Engineer: Our target is a peptidase inhibitor family I36 protein from an unclassified Streptomyces, possibly just one domain of it.

Target: MRKFWPMVAVGMAAAFLPVAAPQTTAAQELCPPGKFCLFENSNGRGHWASYTSATADVRRQGLTAARADLNASKHAWCLWSQPNYKGTKKVLPRSNQGLHNLGGSFLSAASASTPLC

Starting nanobody: QVQLQESGGGLVMTGGSLRLSCAVSGRTSSIAFMAWFRQAPGKEREFVSGMGWLFGSTYSADSVKDRFTISRDKTKNTVYLQMNSLKPEDTAVYYCAAISRDRTGNADLPETYNYWGQGTQVTVSS

Backbone model:
């Protein structure tokens, strides 16, 4: 089996296109320290809200659904696909340092510090 | 309290450049996010470009992201909007605005912002 490395004459002056820095959303800036934040869009755009203990319905804060989180709190959190802590449950570990895509749509949440989670 | 004052507006030819400044004073430690909005005659205020106060992360509206750059001079508490390749449709009053910490909302929407400057006129002529 022959490995082939094509020898290409190196042209002068390939312009270096800088690698774009990761496009940061404002999510890290908007989520207060110590809070759990939920974002309407998986990229962190759109409505966001912050929480300390629980929400029965994220739509009360203007989100159509939660599709990303940023956990600046000290607790794990549970999310549910329906309001009032019903439907499919997802457990998020304590703390993350960046915006996390939830991989779905969620309508309620509770901190592990509460009996709901 | 936070006070915002824009400057640097004026008349410029199509294809030209301007830099807007927003002087920020008062309790600047309470700011989480700052943005430029603009309002053309007969239109609603629209988001242009925004920047996080602590870490300096930025994003811009798609219509301007290749031409406008928001930046900050930390030593002067001044936020800038560098506007390049200006077009007549960029003609508007430009506003500097800020979100205080612990608010929720949508950073693209003017109602999320609780501090506003007075505005500066930018006119792009052909």

How does it sit?

Analyst: All structures and binding effects here come from computation, not laboratory measurement. Numbering is sequential along each chain. The nanobody's CDR1 and CDR2 meet a helical region around target Ala26, Glu29 and Leu30, with CDR2 hydrogen-bonding to Glu29. CDR3 lies along target Arg45 to Ala49, where a loop enters a strand.

Engineer: Each round is compared with the incumbent, the best design so far. What about T112H? This CDR3 threonine packs against target Trp48.

Analyst: Computed binding goes down sharply, and no reliable pose emerges. The larger imidazole may fit poorly beside the tryptophan.

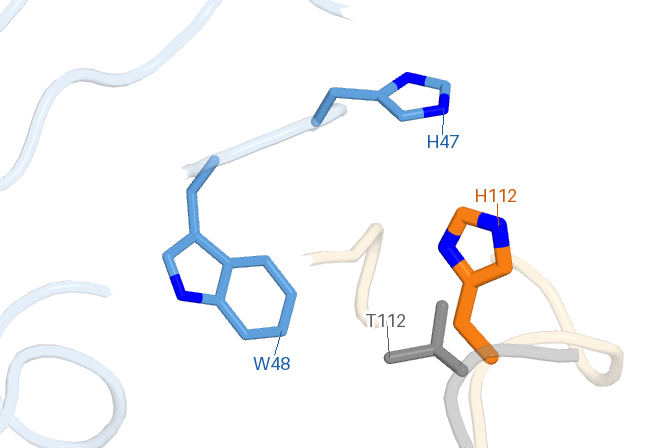
T112H beside target His47 and Trp48, with the old side chain gray, the new one orange and target residues blue. Dashes in these pictures mark polar contacts in a single prediction; the text counts only contacts that most of the models share.

Engineer: And N106T, where CDR3's asparagine rests on target Gly46 and His47?

Analyst: The calculation strongly disfavors it and cannot place the nanobody confidently. Threonine, shorter and branched, probably cannot reproduce the amide's fit.

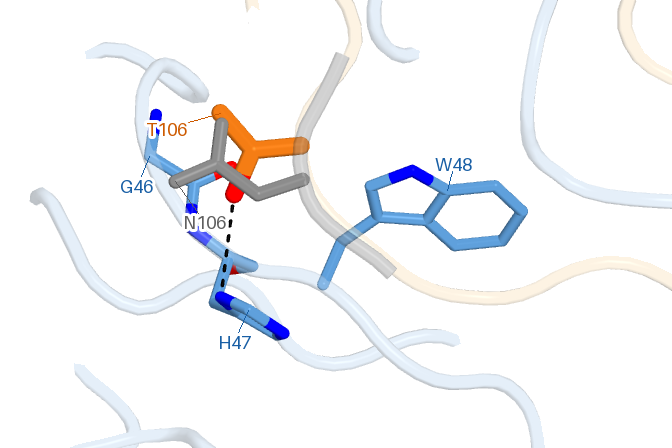
N106T near target Gly46, His47 and Trp48.

Engineer: F33M comes with T104A. Phe33 in CDR1 touches target Ala26 and Leu30, and Thr104 in CDR3 touches target Ala49.

Analyst: The pair underperforms in silico. Met33 keeps only Leu30, while Ala104 still meets Ala49. Binder Tyr59 also loses Ala26, and binder Ser57 loses its backbone bond to Glu29. The helical side seems to loosen, though neither mutation is isolated.

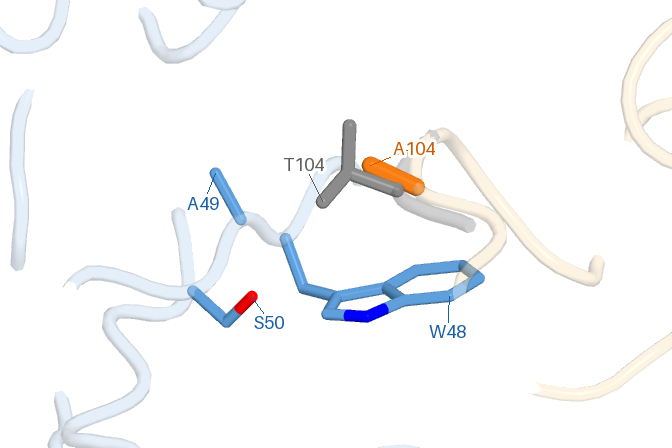
T104A near target Trp48, Ala49 and Ser50.

Engineer: What about A32S with G105K? Ala32 in CDR1 grazes target Glu29, and Gly105 in CDR3 hydrogen-bonds to target Trp48, backbone to backbone.

Analyst: Together they are predicted to be very damaging, leaving no dependable pose. Lysine could obstruct the backbone pairing, but this round cannot separate the mutations.

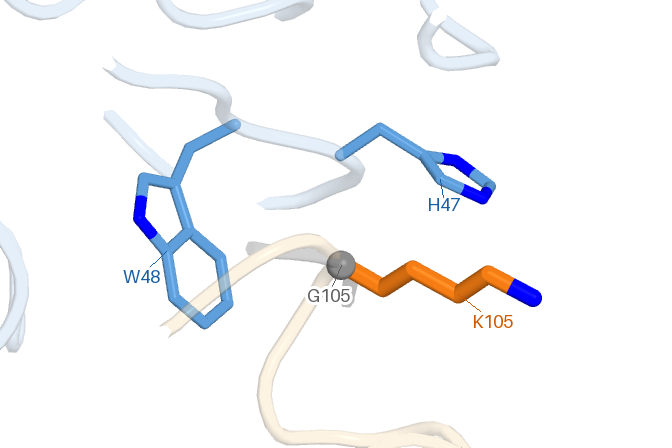
G105K laid onto the earlier design's pose, near target His47 and Trp48.

Engineer: Suppose that same glycine changes alone, as G105D?

Analyst: Computed binding falls steeply, and the pose becomes uncertain. Aspartate may crowd a spot where the backbones need to approach closely.

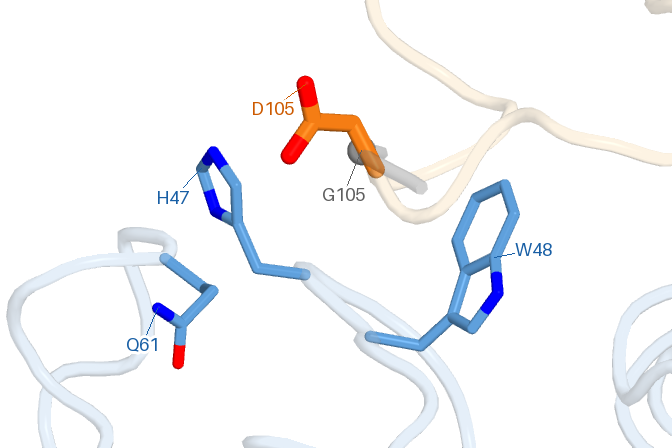
G105D laid onto the earlier design's pose, near target His47, Trp48 and Gln61.

Engineer: How about L109W? That CDR3 leucine only brushes target His47.

Analyst: It is disfavored by the calculation. The tryptophan does pack against His47, so the contacts don't explain the decline.

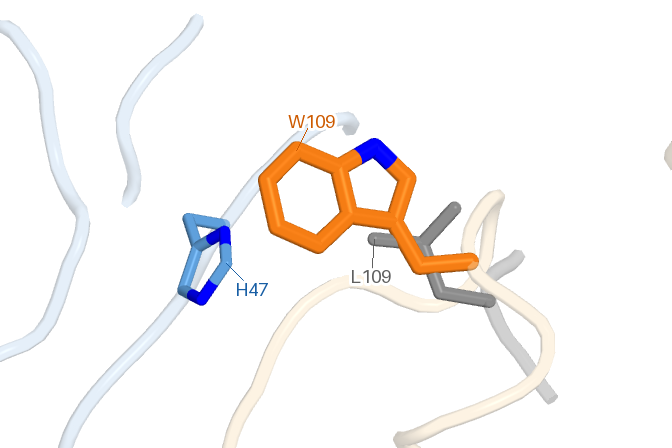
L109W beside target His47.

Engineer: Take S57E with N106R. Ser57 in CDR2 bonds to target Glu29 through backbone and side chain, and binder Asn106 sits against target Gly46 and His47.

Analyst: This underperforms badly in silico, with no trustworthy pose. Glu57 might repel Glu29, and arginine might be too long for its site; either could be responsible.

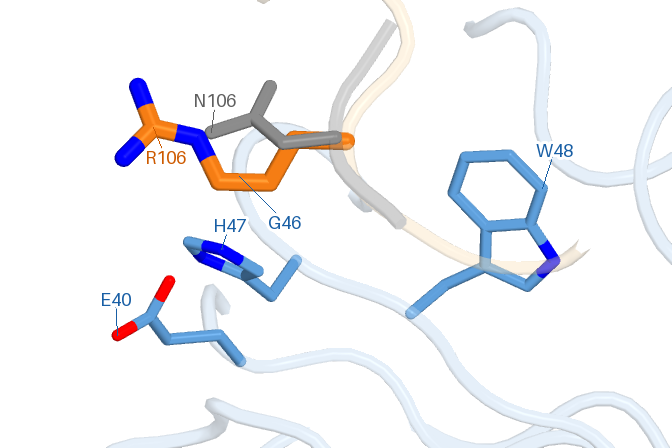
N106R laid onto the earlier design's pose, near target Glu40, Gly46, His47 and Trp48.

Engineer: And T58S, at a CDR2 residue with no lasting target contact?

Analyst: Computed binding goes up, making this the incumbent. Ser58 forms no stable contact either, but in CDR3, Arg101 now reaches target Pro33 and Thr104 reaches target Ser50. Removing a methyl group may help indirectly, by letting the nanobody settle differently.

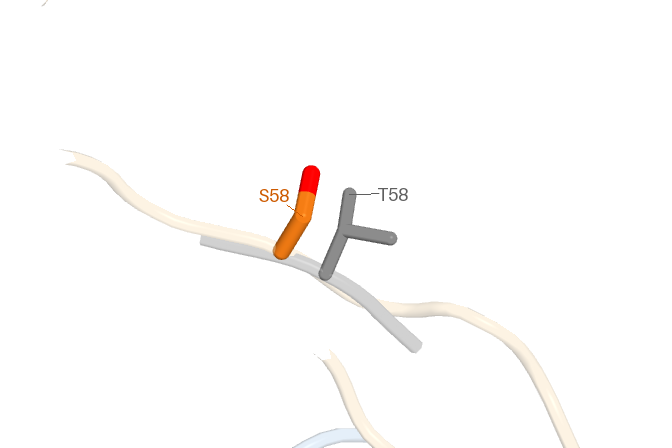
T58S, with no target residue close enough to draw.

Engineer: What of T104Q with N106S? Binder Thr104 now lies against target Trp48, Ala49 and Ser50, and binder Asn106 against target Gly46 and His47.

Analyst: The calculation heavily disfavors the combination. Gln104 packs on Trp48 and Ala49 and hydrogen-bonds to Ser50's backbone. However, Ser106 retains only His47, and binder Arg101 leaves target Pro33. Shortening Asn106 is a plausible cause, though it isn't isolated.

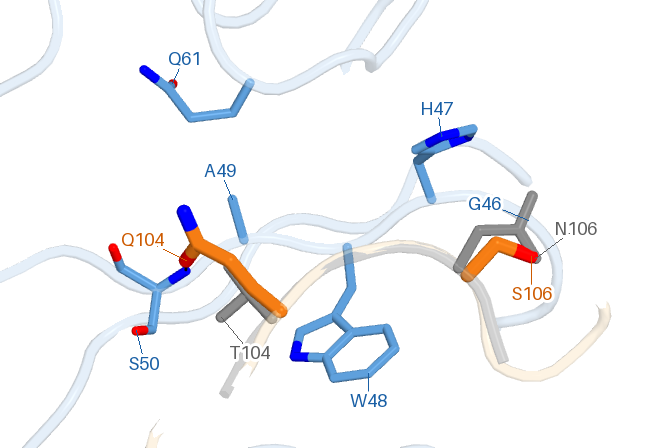
T104Q and N106S near target Gly46 through Ser50 and Gln61.

Engineer: Then L54T? The backbone of this CDR2 leucine bonds to target Glu29.

Analyst: It is predicted to be tolerated, about level with the incumbent, which stays. The bond survives, presumably because the backbone supplies it. The binder's contacts with target Pro33 and Ser50 disappear at little apparent cost.

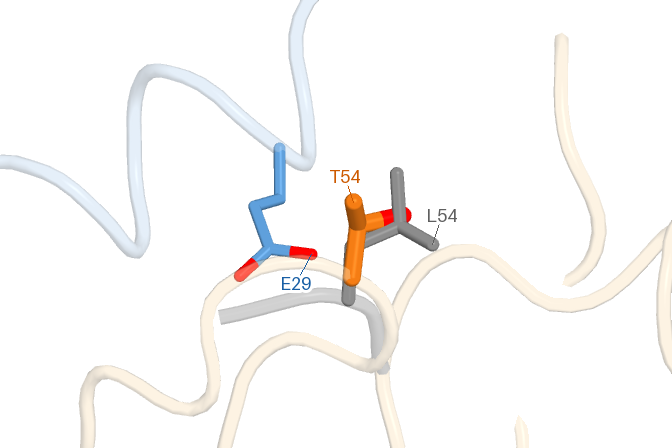
L54T beside target Glu29.

Engineer: What does G105A do, adding just a methyl to the glycine paired with target Trp48?

Analyst: Computed binding drops sharply, and no convincing pose remains. There may be no room for a side chain, or the loop may need backbone angles that glycine adopts most easily.

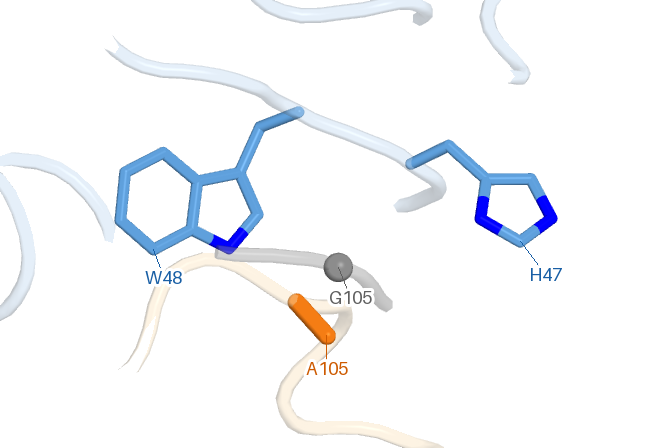
G105A near target His47 and Trp48.

Engineer: And R101T, where the CDR3 arginine leans on target Pro33?

Analyst: That underperforms in silico. Thr101 merely grazes target Pro32. Binder Thr104 gains hydrogen bonds to the backbones of target Trp48 and Ala49, but stops packing on Trp48 and Ser50. The new bonds apparently don't repay the lost packing.

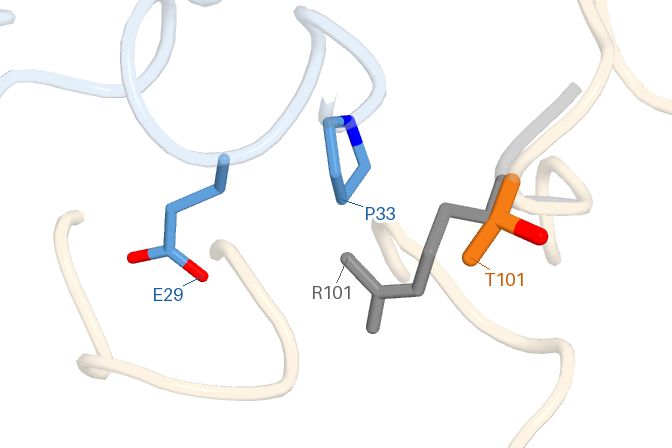
R101T near target Glu29 and Pro33.

Engineer: Consider D108N. The CDR3 aspartate forms a salt bridge with target Arg45.

Analyst: It is predicted to be severely damaging, and the pose is unresolved. Asparagine is similar in size but neutral, which suggests the charge matters.

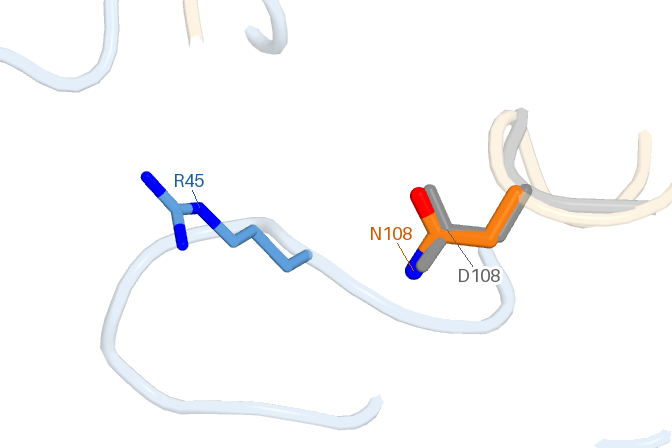
D108N beside target Arg45.

Engineer: What about G105K by itself, at the backbone link to target Trp48?

Analyst: It is strongly disfavored, with no reliable pose computed. Lysine thus does harm without A32S, probably by disturbing that link.

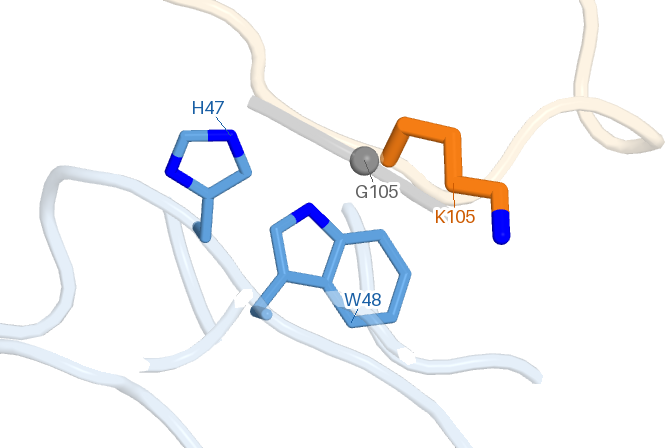
G105K near target His47 and Trp48.

Engineer: Now W53H with T104L. Trp53 in CDR2 has a backbone bond to target Glu29, and binder Thr104 touches target Trp48, Ala49 and Ser50.

Analyst: Computed binding goes far down. His53 keeps the bond, but Leu104 touches only Ala49, and binder Arg101 loses target Pro33. Leucine may suit the polar strand edge poorly, though losing the tryptophan could matter too.

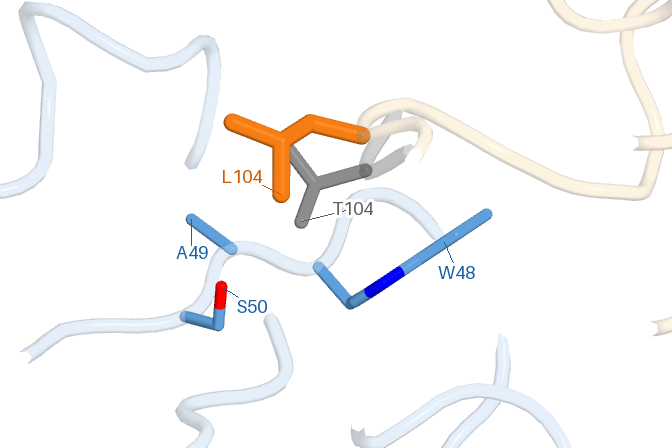
T104L near target Trp48, Ala49 and Ser50.

Engineer: And G105S, a small polar replacement for the glycine bonded to target Trp48?

Analyst: It underperforms greatly in silico and yields no dependable pose. Small, large and charged replacements all fare alike, pointing to a need for glycine itself.

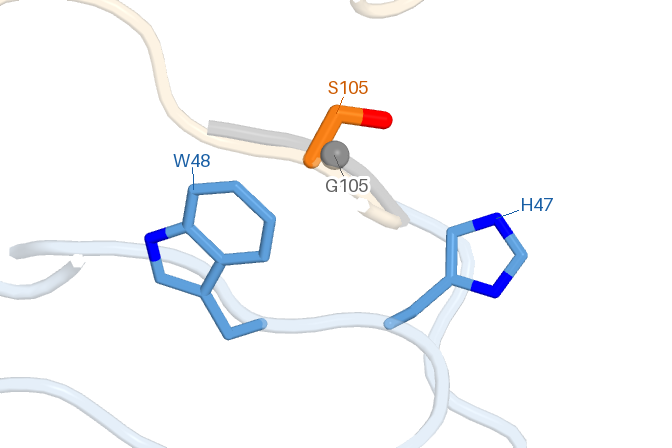
G105S laid onto the earlier design's pose, near target His47 and Trp48.

Engineer: How does F55N fare? This CDR2 phenylalanine packs against target Glu29 and bonds to it through its backbone.

Analyst: The calculation favors it, so it joins T58S in the incumbent. Asn55 keeps those interactions, packs on target Thr25 and hydrogen-bonds to Thr25's backbone, which a phenyl ring cannot do and which likely helps. Binder Leu54, Tyr59 and Ile99 gain packing on target Glu29, Gln23 and Trp48, respectively. Binder Gly56 loses its bond to Glu29, and the contacts with target Pro33 and Ser50 go.

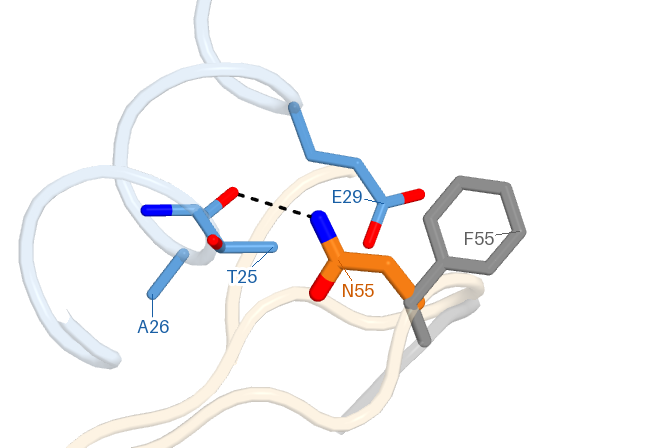
F55N near target Thr25, Ala26 and Glu29.

Engineer: What about T104Q with D108E? Binder Thr104 now bonds to target Trp48's backbone and packs on Ala49, while binder Asp108 pairs with target Arg45.

Analyst: They are predicted to be advantageous, and both are kept. Glu108 preserves the salt bridge. Gln104 packs on Trp48 and Ala49 and bonds to target Ser50's backbone, perhaps thanks to its longer reach. Neither earns the credit alone, but the result casts more suspicion on N106S in glutamine's earlier pairing.

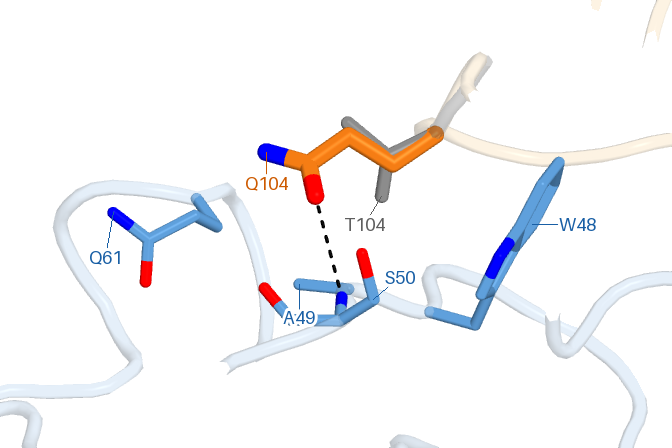
T104Q near target Trp48, Ala49, Ser50 and Gln61.

Engineer: Which design is best overall?

Analyst: The one carrying F55N, T58S, T104Q and D108E. Its computed binding is far better than the starting design's, and its predicted interface is confident.

Final nanobody: QVQLQESGGGLVMTGGSLRLSCAVSGRTSSIAFMAWFRQAPGKEREFVSGMGWLNGSSYSADSVKDRFTISRDKTKNTVYLQMNSLKPEDTAVYYCAAISRDRQGNAELPETYNYWGQGTQVTVSS

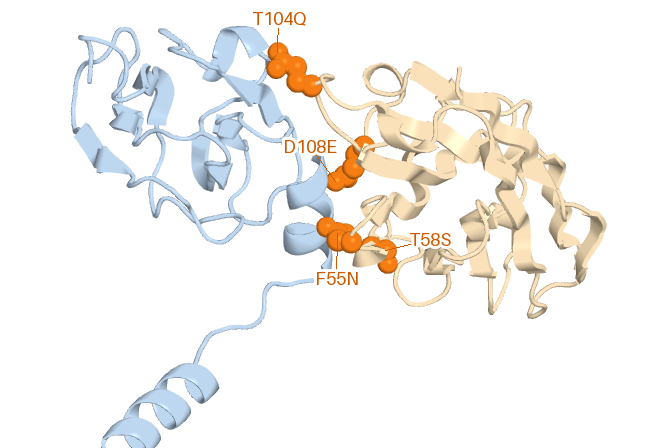
The final complex, with the target pale blue, the binder pale orange and side chains that differ from the start as orange spheres.

Engineer: So what does this target want from a binder?

Analyst: Along the target's loop and strand, the predictions favor binder Gly105 paired with Trp48's backbone, Asn106 against Gly46 and His47, and an acid at 108 facing Arg45. They also favor keeping binder Thr112 on Trp48 and, in combination with Glu108, a glutamine at 104 reaching Ser50.

On the helical side, they favor CDR2 backbone bonds to target Glu29 and an amide at binder position 55 for target Thr25, with binder Phe33 and Tyr59 packing around target Ala26. Just off the interface, serine is preferred to threonine at binder position 58.

In the binder, they argue against replacing Gly105 or Asn106, neutralizing 108, shortening Arg101 to threonine, or adding bulky rings at 109 or 112. Extra contact alone does not ensure better predicted binding.